The target is tRNA (cytidine(34)-2'-O)-methyltransferase from Alphaproteobacteria.

Target sequence: MTMNPTFEIVLFQPEIPPNTGNIIRLCANTGSRLHLIKPLGFDLSNKSLRRAGLDYKKNVEIIIHNNLKSFFEKNSQQNIYMFTKFGNTSYEKVNYKHGDFLLFGSESKGYTDEVFKIMKNRIKIFIPMLPNSRSINLANSVSICLFEAWRQNSFDYFKIMK

Starting nanobody, numbered sequentially along its chain: QVQLQESGGGLVQAGGSLRLSCAASGSISSDDPMGWYRQAPGKQREFVAISFGNVIIIAGSVKGRFTISRDNAKNTVYLQMNSLEPEDTAVYYCNVQAGGRSYWGQGTQVTVSA

In silico complex, binder last:
Amino acid sequence: MTMNPTFEIVLFQPEIPPNTGNIIRLCANTGSRLHLIKPLGFDLSNKSLRRAGLDYKKNVEIIIHNNLKSFFEKNSQQNIYMFTKFGNTSYEKVNYKHGDFLLFGSESKGYTDEVFKIMKNRIKIFIPMLPNSRSINLANSVSICLFEAWRQNSFDYFKIMK
Amino acid sequence: QVQLQESGGGLVQAGGSLRLSCAASGSISSDDPMGWYRQAPGKQREFVAISFGNVIIIAGSVKGRFTISRDNAKNTVYLQMNSLEPEDTAVYYCNVQAGGRSYWGQGTQVTVSA
Repeated sequence: MTMNPTFEIVLFQPEIPPNTGNIIRLCANTGSRLHLIKPLGFDLSNKSLRRAGLDYKKNVEIIIHNNLKSFFEKNSQQNIYMFTKFGNTSYEKVNYKHGDFLLFGSESKGYTDEVFKIMKNRIKIFIPMLPNSRSINLANSVSICLFEAWRQNSFDYFKIMK
Repeated sequence: QVQLQESGGGLVQAGGSLRLSCAASGSISSDDPMGWYRQAPGKQREFVAISFGNVIIIAGSVKGRFTISRDNAKNTVYLQMNSLEPEDTAVYYCNVQAGGRSYWGQGTQVTVSA
């Protein structure tokens, strides 16, 4: 049986393999699909990714995109929410629906100017923090936003009967 | 050391299907990545799909048309290619990463005619 993704998680140019490995596990546990936008800071054969593939019996599907433009050409008609500390909408105030795309920036650099241009008219969300706080770890940020989106949808999931 | 034997290429009309196979000899575990790259004439080699453990990674350009699968008992990886388009014409290369090394097959030609 195949399932429609609960949510679509998108990592822009991720750099730190353990973060991506943890997000793979998170996607497996939530029925979410993972997208990676190149360049990556690690090889696809990295041990952290391979170890995440051993944790579950179900396959985890990851879609890799050569660049943001390629991703956007296939997905521009979807609801895409952009996580950034520069956003003006707190993550819990967004009305999420199943299959929505949640976009996250790279660990050290966030996003390029091109990303901000392409995403100009998309909702930018942030996670509230105390003033002068260090950035929240990428895997934790994904977990916070994904579980709020899923909570709003009653933790439902879909099966495709074929 | 690992040796790779690819098969399944050929000529097909647009909309058709092909299944590529790559059998690996040697010591390979289920978490060793096995997958496919392709190179069209005049273009750089590009990633198509890879499988390791319970993870499948696929290029967005073929998502929904191509499916990777694996038979660990036979050390064999497959690429099922459906709804083929002329733009899929390329030499398809098997890649296996085992023991810290990367191994490549000789390549198999896939030609999709209009």

Every structure and outcome here is a computed prediction, and none has been tested in the lab.

## Candidate 1: Asn54Val/Ile57Phe

What does Asn54Val/Ile57Phe do in the nanobody's CDR2 loop?

Result: The predicted effect is strongly negative, with no reliable pose. In the starting design, Asn54 hydrogen-bonds to the backbone of target Gly53, Tyr56 and Val60, while Ile57 rests against target Leu44, Ile62 and Ile64. Valine may distort the loop, or phenylalanine may crowd that hydrophobic patch.

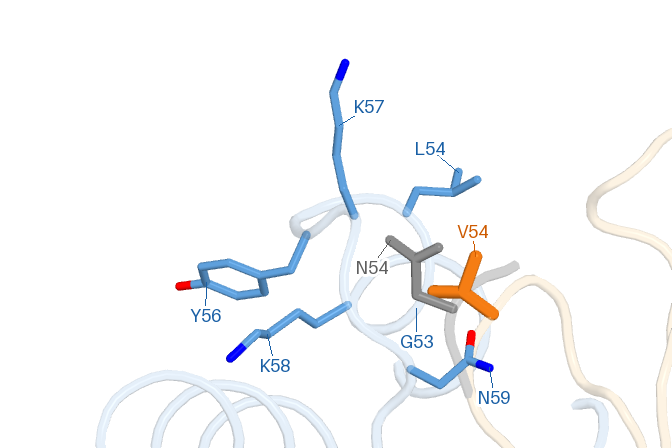
Asn54Val laid onto the earlier pose, with the old side chain gray, the new one orange, and target residues including Gly53, Tyr56 and Lys57 blue. Each close-up shows one of several predicted models, with close polar atoms joined by dashes; a bond that most other predictions lack is treated as absent in the text.

## Candidate 2: Ala59Ile

How does Ala59Ile, at the end of CDR2, compare?

Result: It comes out ahead in the prediction and becomes the incumbent, the best design so far. Alanine grazes target Ile63 and Ile64, and isoleucine grazes Ile64 and Asn66. Extra hydrophobic surface near Ile64 may help, though such light contacts explain little.

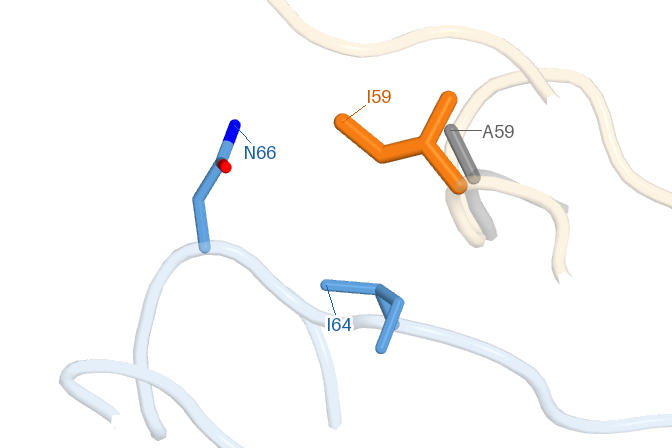
Ala59Ile beside target Ile64 and Asn66.

## Candidate 3: Phe52Ile/Gly53Trp

What happens with Phe52Ile/Gly53Trp in CDR2?

Result: The predicted effect is negative. Phe52 lies against target Leu49 and Arg50, whereas isoleucine keeps only Arg50. The new tryptophan reaches target Leu54, and hydrogen bonds appear elsewhere, but these apparently do not offset the cost of replacing the ring, the flexible glycine, or both.

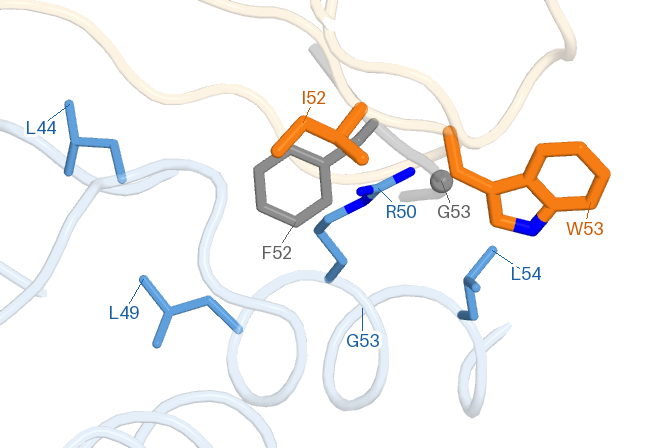
Phe52Ile/Gly53Trp near target Leu49, Arg50 and Leu54.

## Candidate 4: Pro33Met/Ile57Val

Does Pro33Met/Ile57Val, spanning CDR1 and CDR2, change the picture?

Result: The prediction is about level, so the incumbent stays. Methionine keeps proline's contact with target Arg50 and adds Ser45, though binder Gln97 loses its hydrogen bond to that serine. The shorter Val57 gives up target Leu44 but retains Ile62 and Ile64. Gains and losses may cancel.

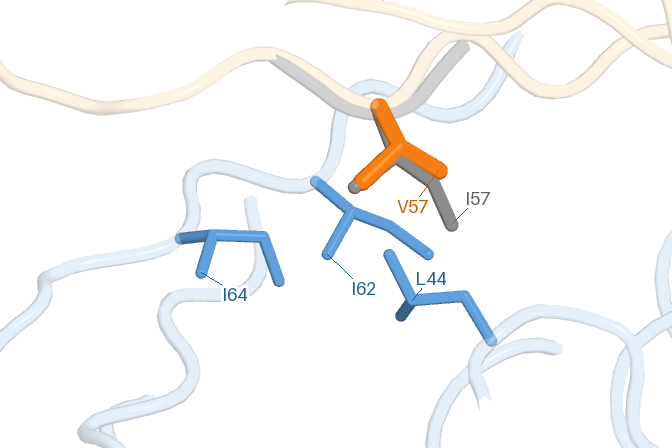
Ile57Val facing target Leu44, Ile62 and Ile64.

## Candidate 5: Asn54Tyr/Ile57Val

Where does Asn54Tyr/Ile57Val land?

Result: The predicted effect is positive, and both edits carry forward. Tyr54 preserves the backbone bonds to target Gly53 and Val60 and leans on Lys57, while dropping asparagine's bond to Tyr56 and contact with Lys58. Val57 again lets go of target Leu44. An aromatic ring can sit well along a lysine's hydrocarbon stem, but neither edit is tested alone.

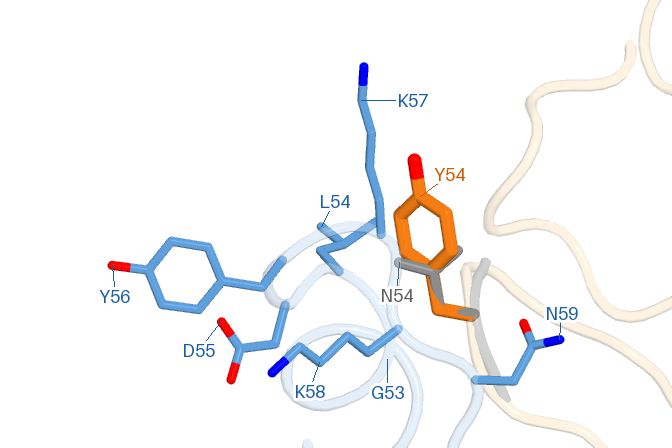
Asn54Tyr near target Gly53, Tyr56, Lys57 and Lys58.

## Candidate 6: Tyr54Asp/Ile56Trp

How does CDR2 respond to Tyr54Asp/Ile56Trp?

Result: This candidate comes out far behind in the prediction. Both positions keep their backbone bonds. Asp54 trades packing on target Lys57 for a bond to its backbone and contact with Lys58, while Trp56 reaches target Met1 and Asn59. The contacts do not explain so large a drop, though stripping water from aspartate without forming a salt bridge could be costly.

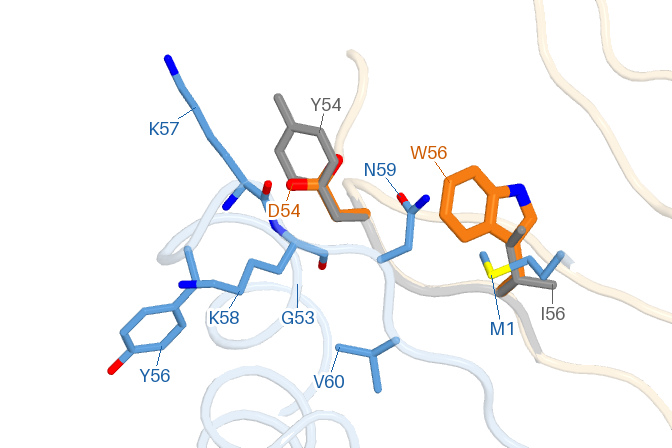
Tyr54Asp/Ile56Trp with target Met1, Lys57, Lys58 and Asn59.

## Candidate 7: Phe52Trp/Tyr54Asp/Ile56Leu

What about Phe52Trp/Tyr54Asp/Ile56Leu?

Result: The predicted effect is sharply negative, and the nanobody has no dependable placement. In the incumbent, these positions cover target Leu49, Arg50 and Lys57 and bond to the backbone of Gly53, Val60 and Ile62. Asp54 is shared with candidate 6, making it a suspect without proving it responsible.

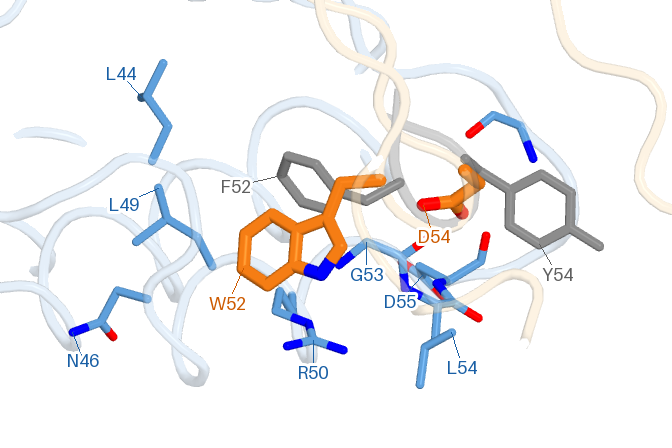
Phe52Trp/Tyr54Asp laid onto the earlier pose, near target Leu49, Arg50 and Lys58.

## Candidate 8: Pro33Glu/Ile58Met

What follows from Pro33Glu/Ile58Met?

Result: It falls well behind in the prediction. Proline sits against target Arg50, but glutamate only brushes Ser45 and forms no salt bridge. Met58 keeps the backbone bonds to target Ile62 and Ile64 and adds contact with Ile63. Meanwhile, binder Tyr54 loses its bond to target Gly53, and binder Gln97 its bond to Ser45, suggesting a wider disturbance.

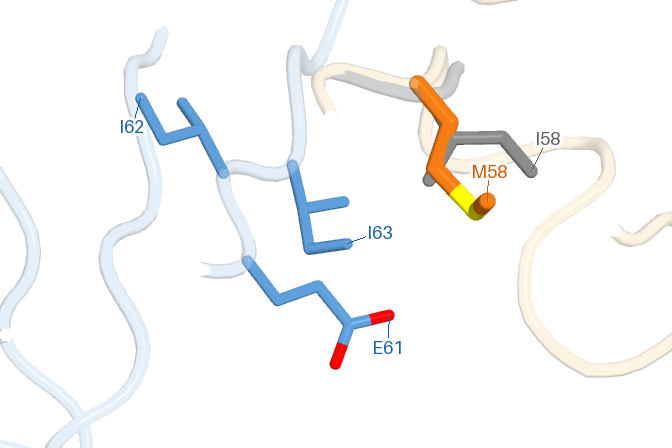
Ile58Met alongside target Glu61, Ile62 and Ile63.

## Candidate 9: Asp31Glu/Tyr54Leu/Ile59Phe

How does Asp31Glu/Tyr54Leu/Ile59Phe fare?

Result: Here the predicted effect is negative. Glu31 reproduces aspartate's contacts with target Arg50 and Leu54. The binder's new Leu54 keeps its backbone bonds and touches target Tyr56 and Lys58 as well as Lys57. Ile59, which by now packs against target Ile64, gives way to a phenylalanine resting on Asn66. Losing that hydrophobic pairing, or the tyrosine ring, could account for the decline.

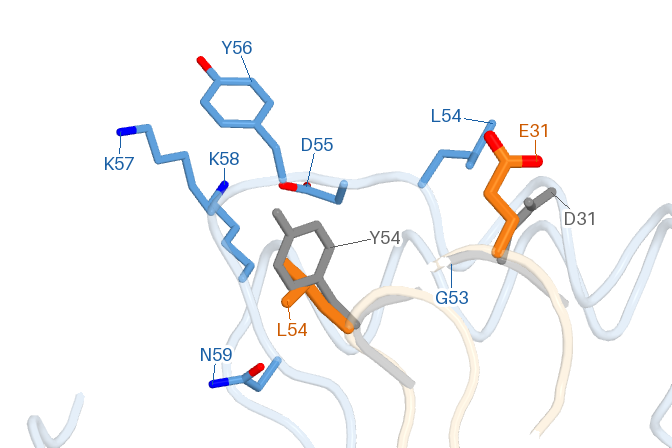
Tyr54Leu and Asp31Glu, shown with target Leu54, Tyr56, Lys57 and Lys58.

## Candidate 10: Phe52Trp/Ile56Val/Ile58Val

What does Phe52Trp/Ile56Val/Ile58Val bring?

Result: The prediction shows little change, and the incumbent remains. Trp52 retains target Leu49 and Arg50, adds Leu54 and bonds to the Arg50 backbone, while binder Gln97 loses its bond to Ser45. Both valines maintain backbone pairing with the target strand from Val60 to Ile64, as suits residues that favor beta strands. Tryptophan can evidently fit here, so it is unlikely to explain candidate 7 alone.

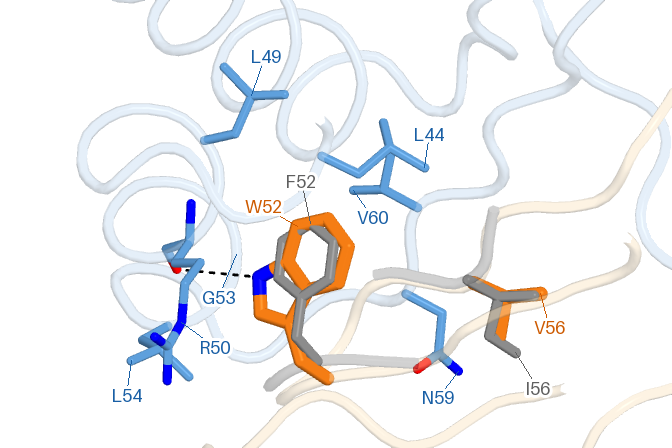
Phe52Trp/Ile56Val near target Leu49, Arg50, Leu54 and Val60.

## Candidate 11: Asp31Ser

Does Asp31Ser matter in CDR1?

Result: Its predicted effect is neutral, and it is not kept. Serine still touches target Leu54 but lacks the backbone hydrogen bond to Arg50. Neither that bond nor the charge at this position seems essential.

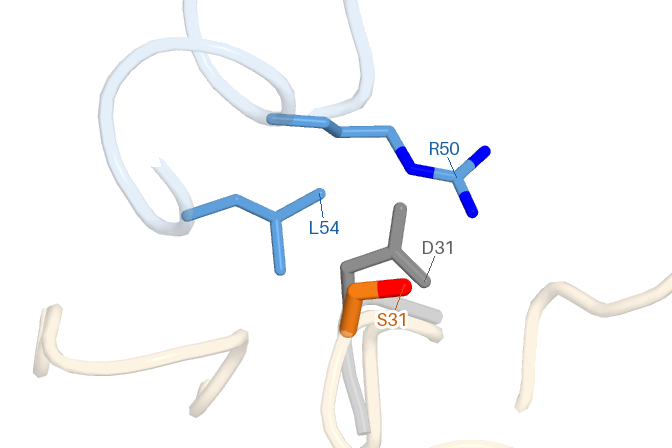
Asp31Ser next to target Arg50 and Leu54.

## Candidate 12: Ser29Leu/Asp31Gly/Ile56Phe

What comes of Ser29Leu/Asp31Gly/Ile56Phe?

Result: The trio comes out ahead in the prediction and becomes the incumbent. Position 29 has no persistent target contact before or after. Gly31 gives up the bond to target Arg50 and only skims it and Leu54. Phe56 keeps the backbone bonds to target Val60 and Ile62 and lays its ring against Asn59. That added packing is a plausible benefit, but changes in CDR1 shape could also contribute.

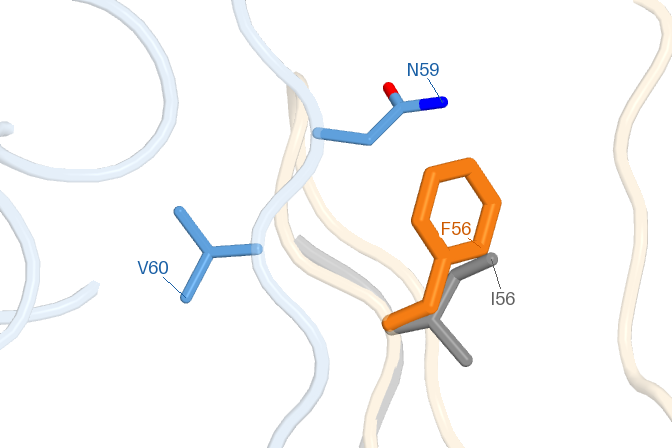
Ile56Phe beside target Asn59 and Val60.

## Candidate 13: Val57Thr

What difference does Val57Thr make?

Result: On its own, this edit has a negative predicted effect. Threonine resembles valine in shape and touches the same target residues, Ile62 and Ile64. It replaces a methyl with a hydroxyl, however, and these hydrophobic neighbors probably offer nothing to replace the water it leaves behind.

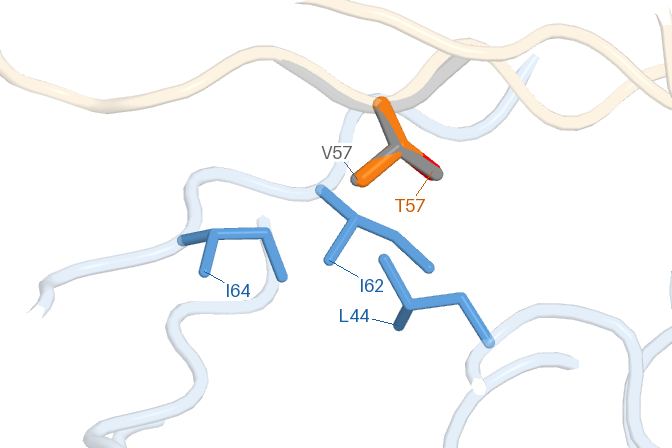
Val57Thr facing target Leu44, Ile62 and Ile64.

## Candidate 14: Phe52Leu

How does Phe52Leu measure up?

Result: The prediction puts it far behind. Leucine keeps target Leu49 but loses Arg50, and binder Tyr54 shifts its packing from target Lys58 to Gly53. Isoleucine in candidate 3 kept only Arg50, whereas phenylalanine and tryptophan can span both residues. A broad aromatic face appears to suit this spot.

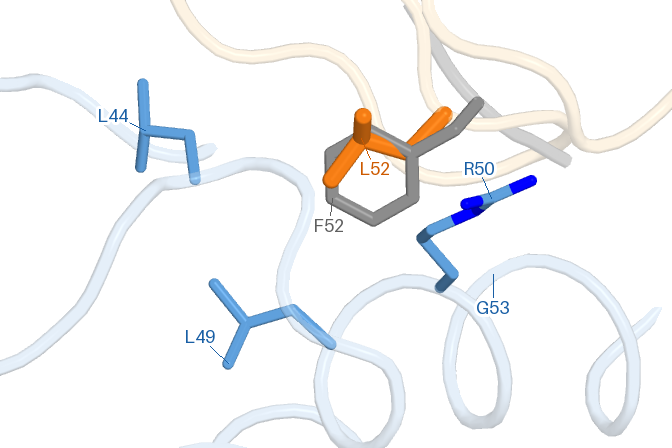
Phe52Leu near target Leu49 and Arg50.

## Candidate 15: Gln97Tyr

What does Gln97Tyr do in CDR3?

Result: It roughly ties in the prediction, leaving the incumbent in place. Packing against target Ser45 replaces glutamine's hydrogen bond, and binder Asp32 loses its salt bridge with target Arg50. Either the packing compensates or those polar contacts contribute modestly.

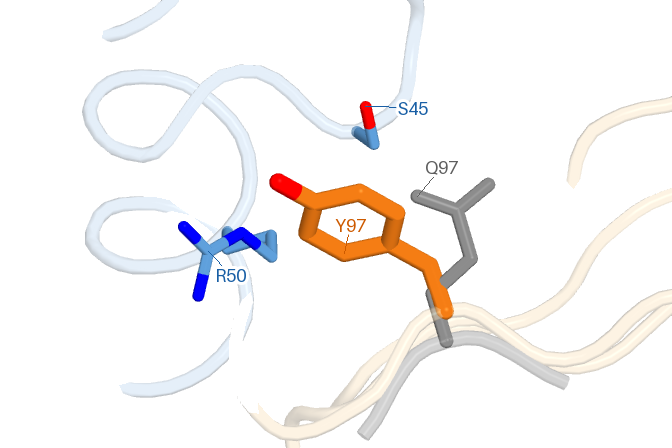
Gln97Tyr with target Ser45 and Arg50.

## Candidate 16: Asp32Gly/Ile59Glu

Where does Asp32Gly/Ile59Glu leave the design?

Result: The predicted effect is large and negative. Gly32 loses the salt bridge to target Arg50 and makes no lasting contact. Glu59 merely grazes target Ile64 and Asn66, where isoleucine packed against Ile64. Candidate 15 lost the same bridge without falling behind, which casts suspicion on placing a charge beside Ile64, though a looser CDR1 may also matter.

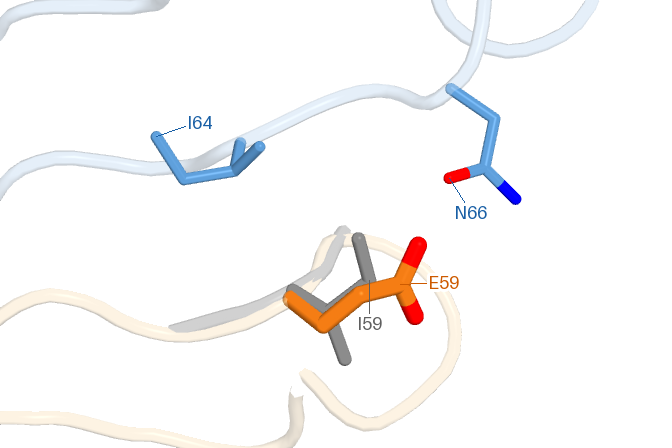
Ile59Glu beside target Ile64 and Asn66.

## What this target wants

Candidate 12 is the best overall, far ahead of the start in the prediction and with a confidently modelled interface. It carries Ser29Leu/Asp31Gly/Asn54Tyr/Ile56Phe/Ile57Val/Ala59Ile.

Final sequence: QVQLQESGGGLVQAGGSLRLSCAASGSILSGDPMGWYRQAPGKQREFVAISFGYVFVIIGSVKGRFTISRDNAKNTVYLQMNSLEPEDTAVYYCNVQAGGRSYWGQGTQVTVSA

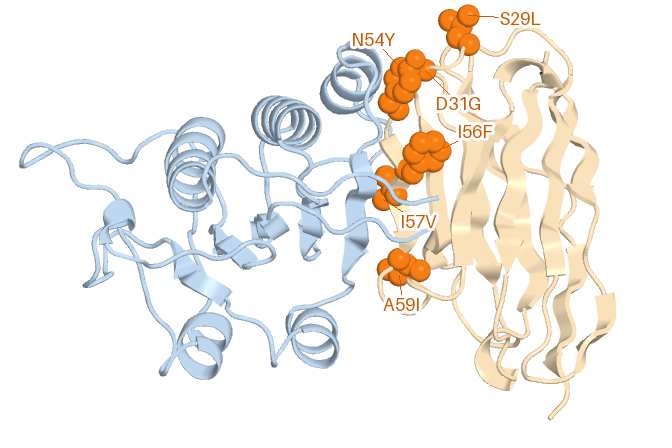
The final complex, with the target pale blue, the binder pale orange and side chains that differ from the start as orange spheres.

The predictions favor a CDR2 that pairs with the target's Val60 to Ile64 stretch through the backbones of binder positions 54, 56, 58 and 60. Around it they favor hydrophobic side chains: binder Phe47, Val55, Val57 and Ile59 cover the patch formed by target Leu44, Ile62 and Ile64. Position 52 wants an aromatic ring spanning target Leu49 and Arg50. The best design also sets Tyr54 against target Lys57 and Lys58, and Phe56 against Asn59, although neither edit was isolated.

Binder Asp32 and Pro33 are reasonable to keep beside target Arg50, while positions 31 and 97 appear more forgiving. The predictions argue most directly against leucine at binder position 52 and polar threonine at 57. Acidic residues at 33, 54 and 59 also deserve caution, since they appear only in candidates that fall far behind, always alongside other edits.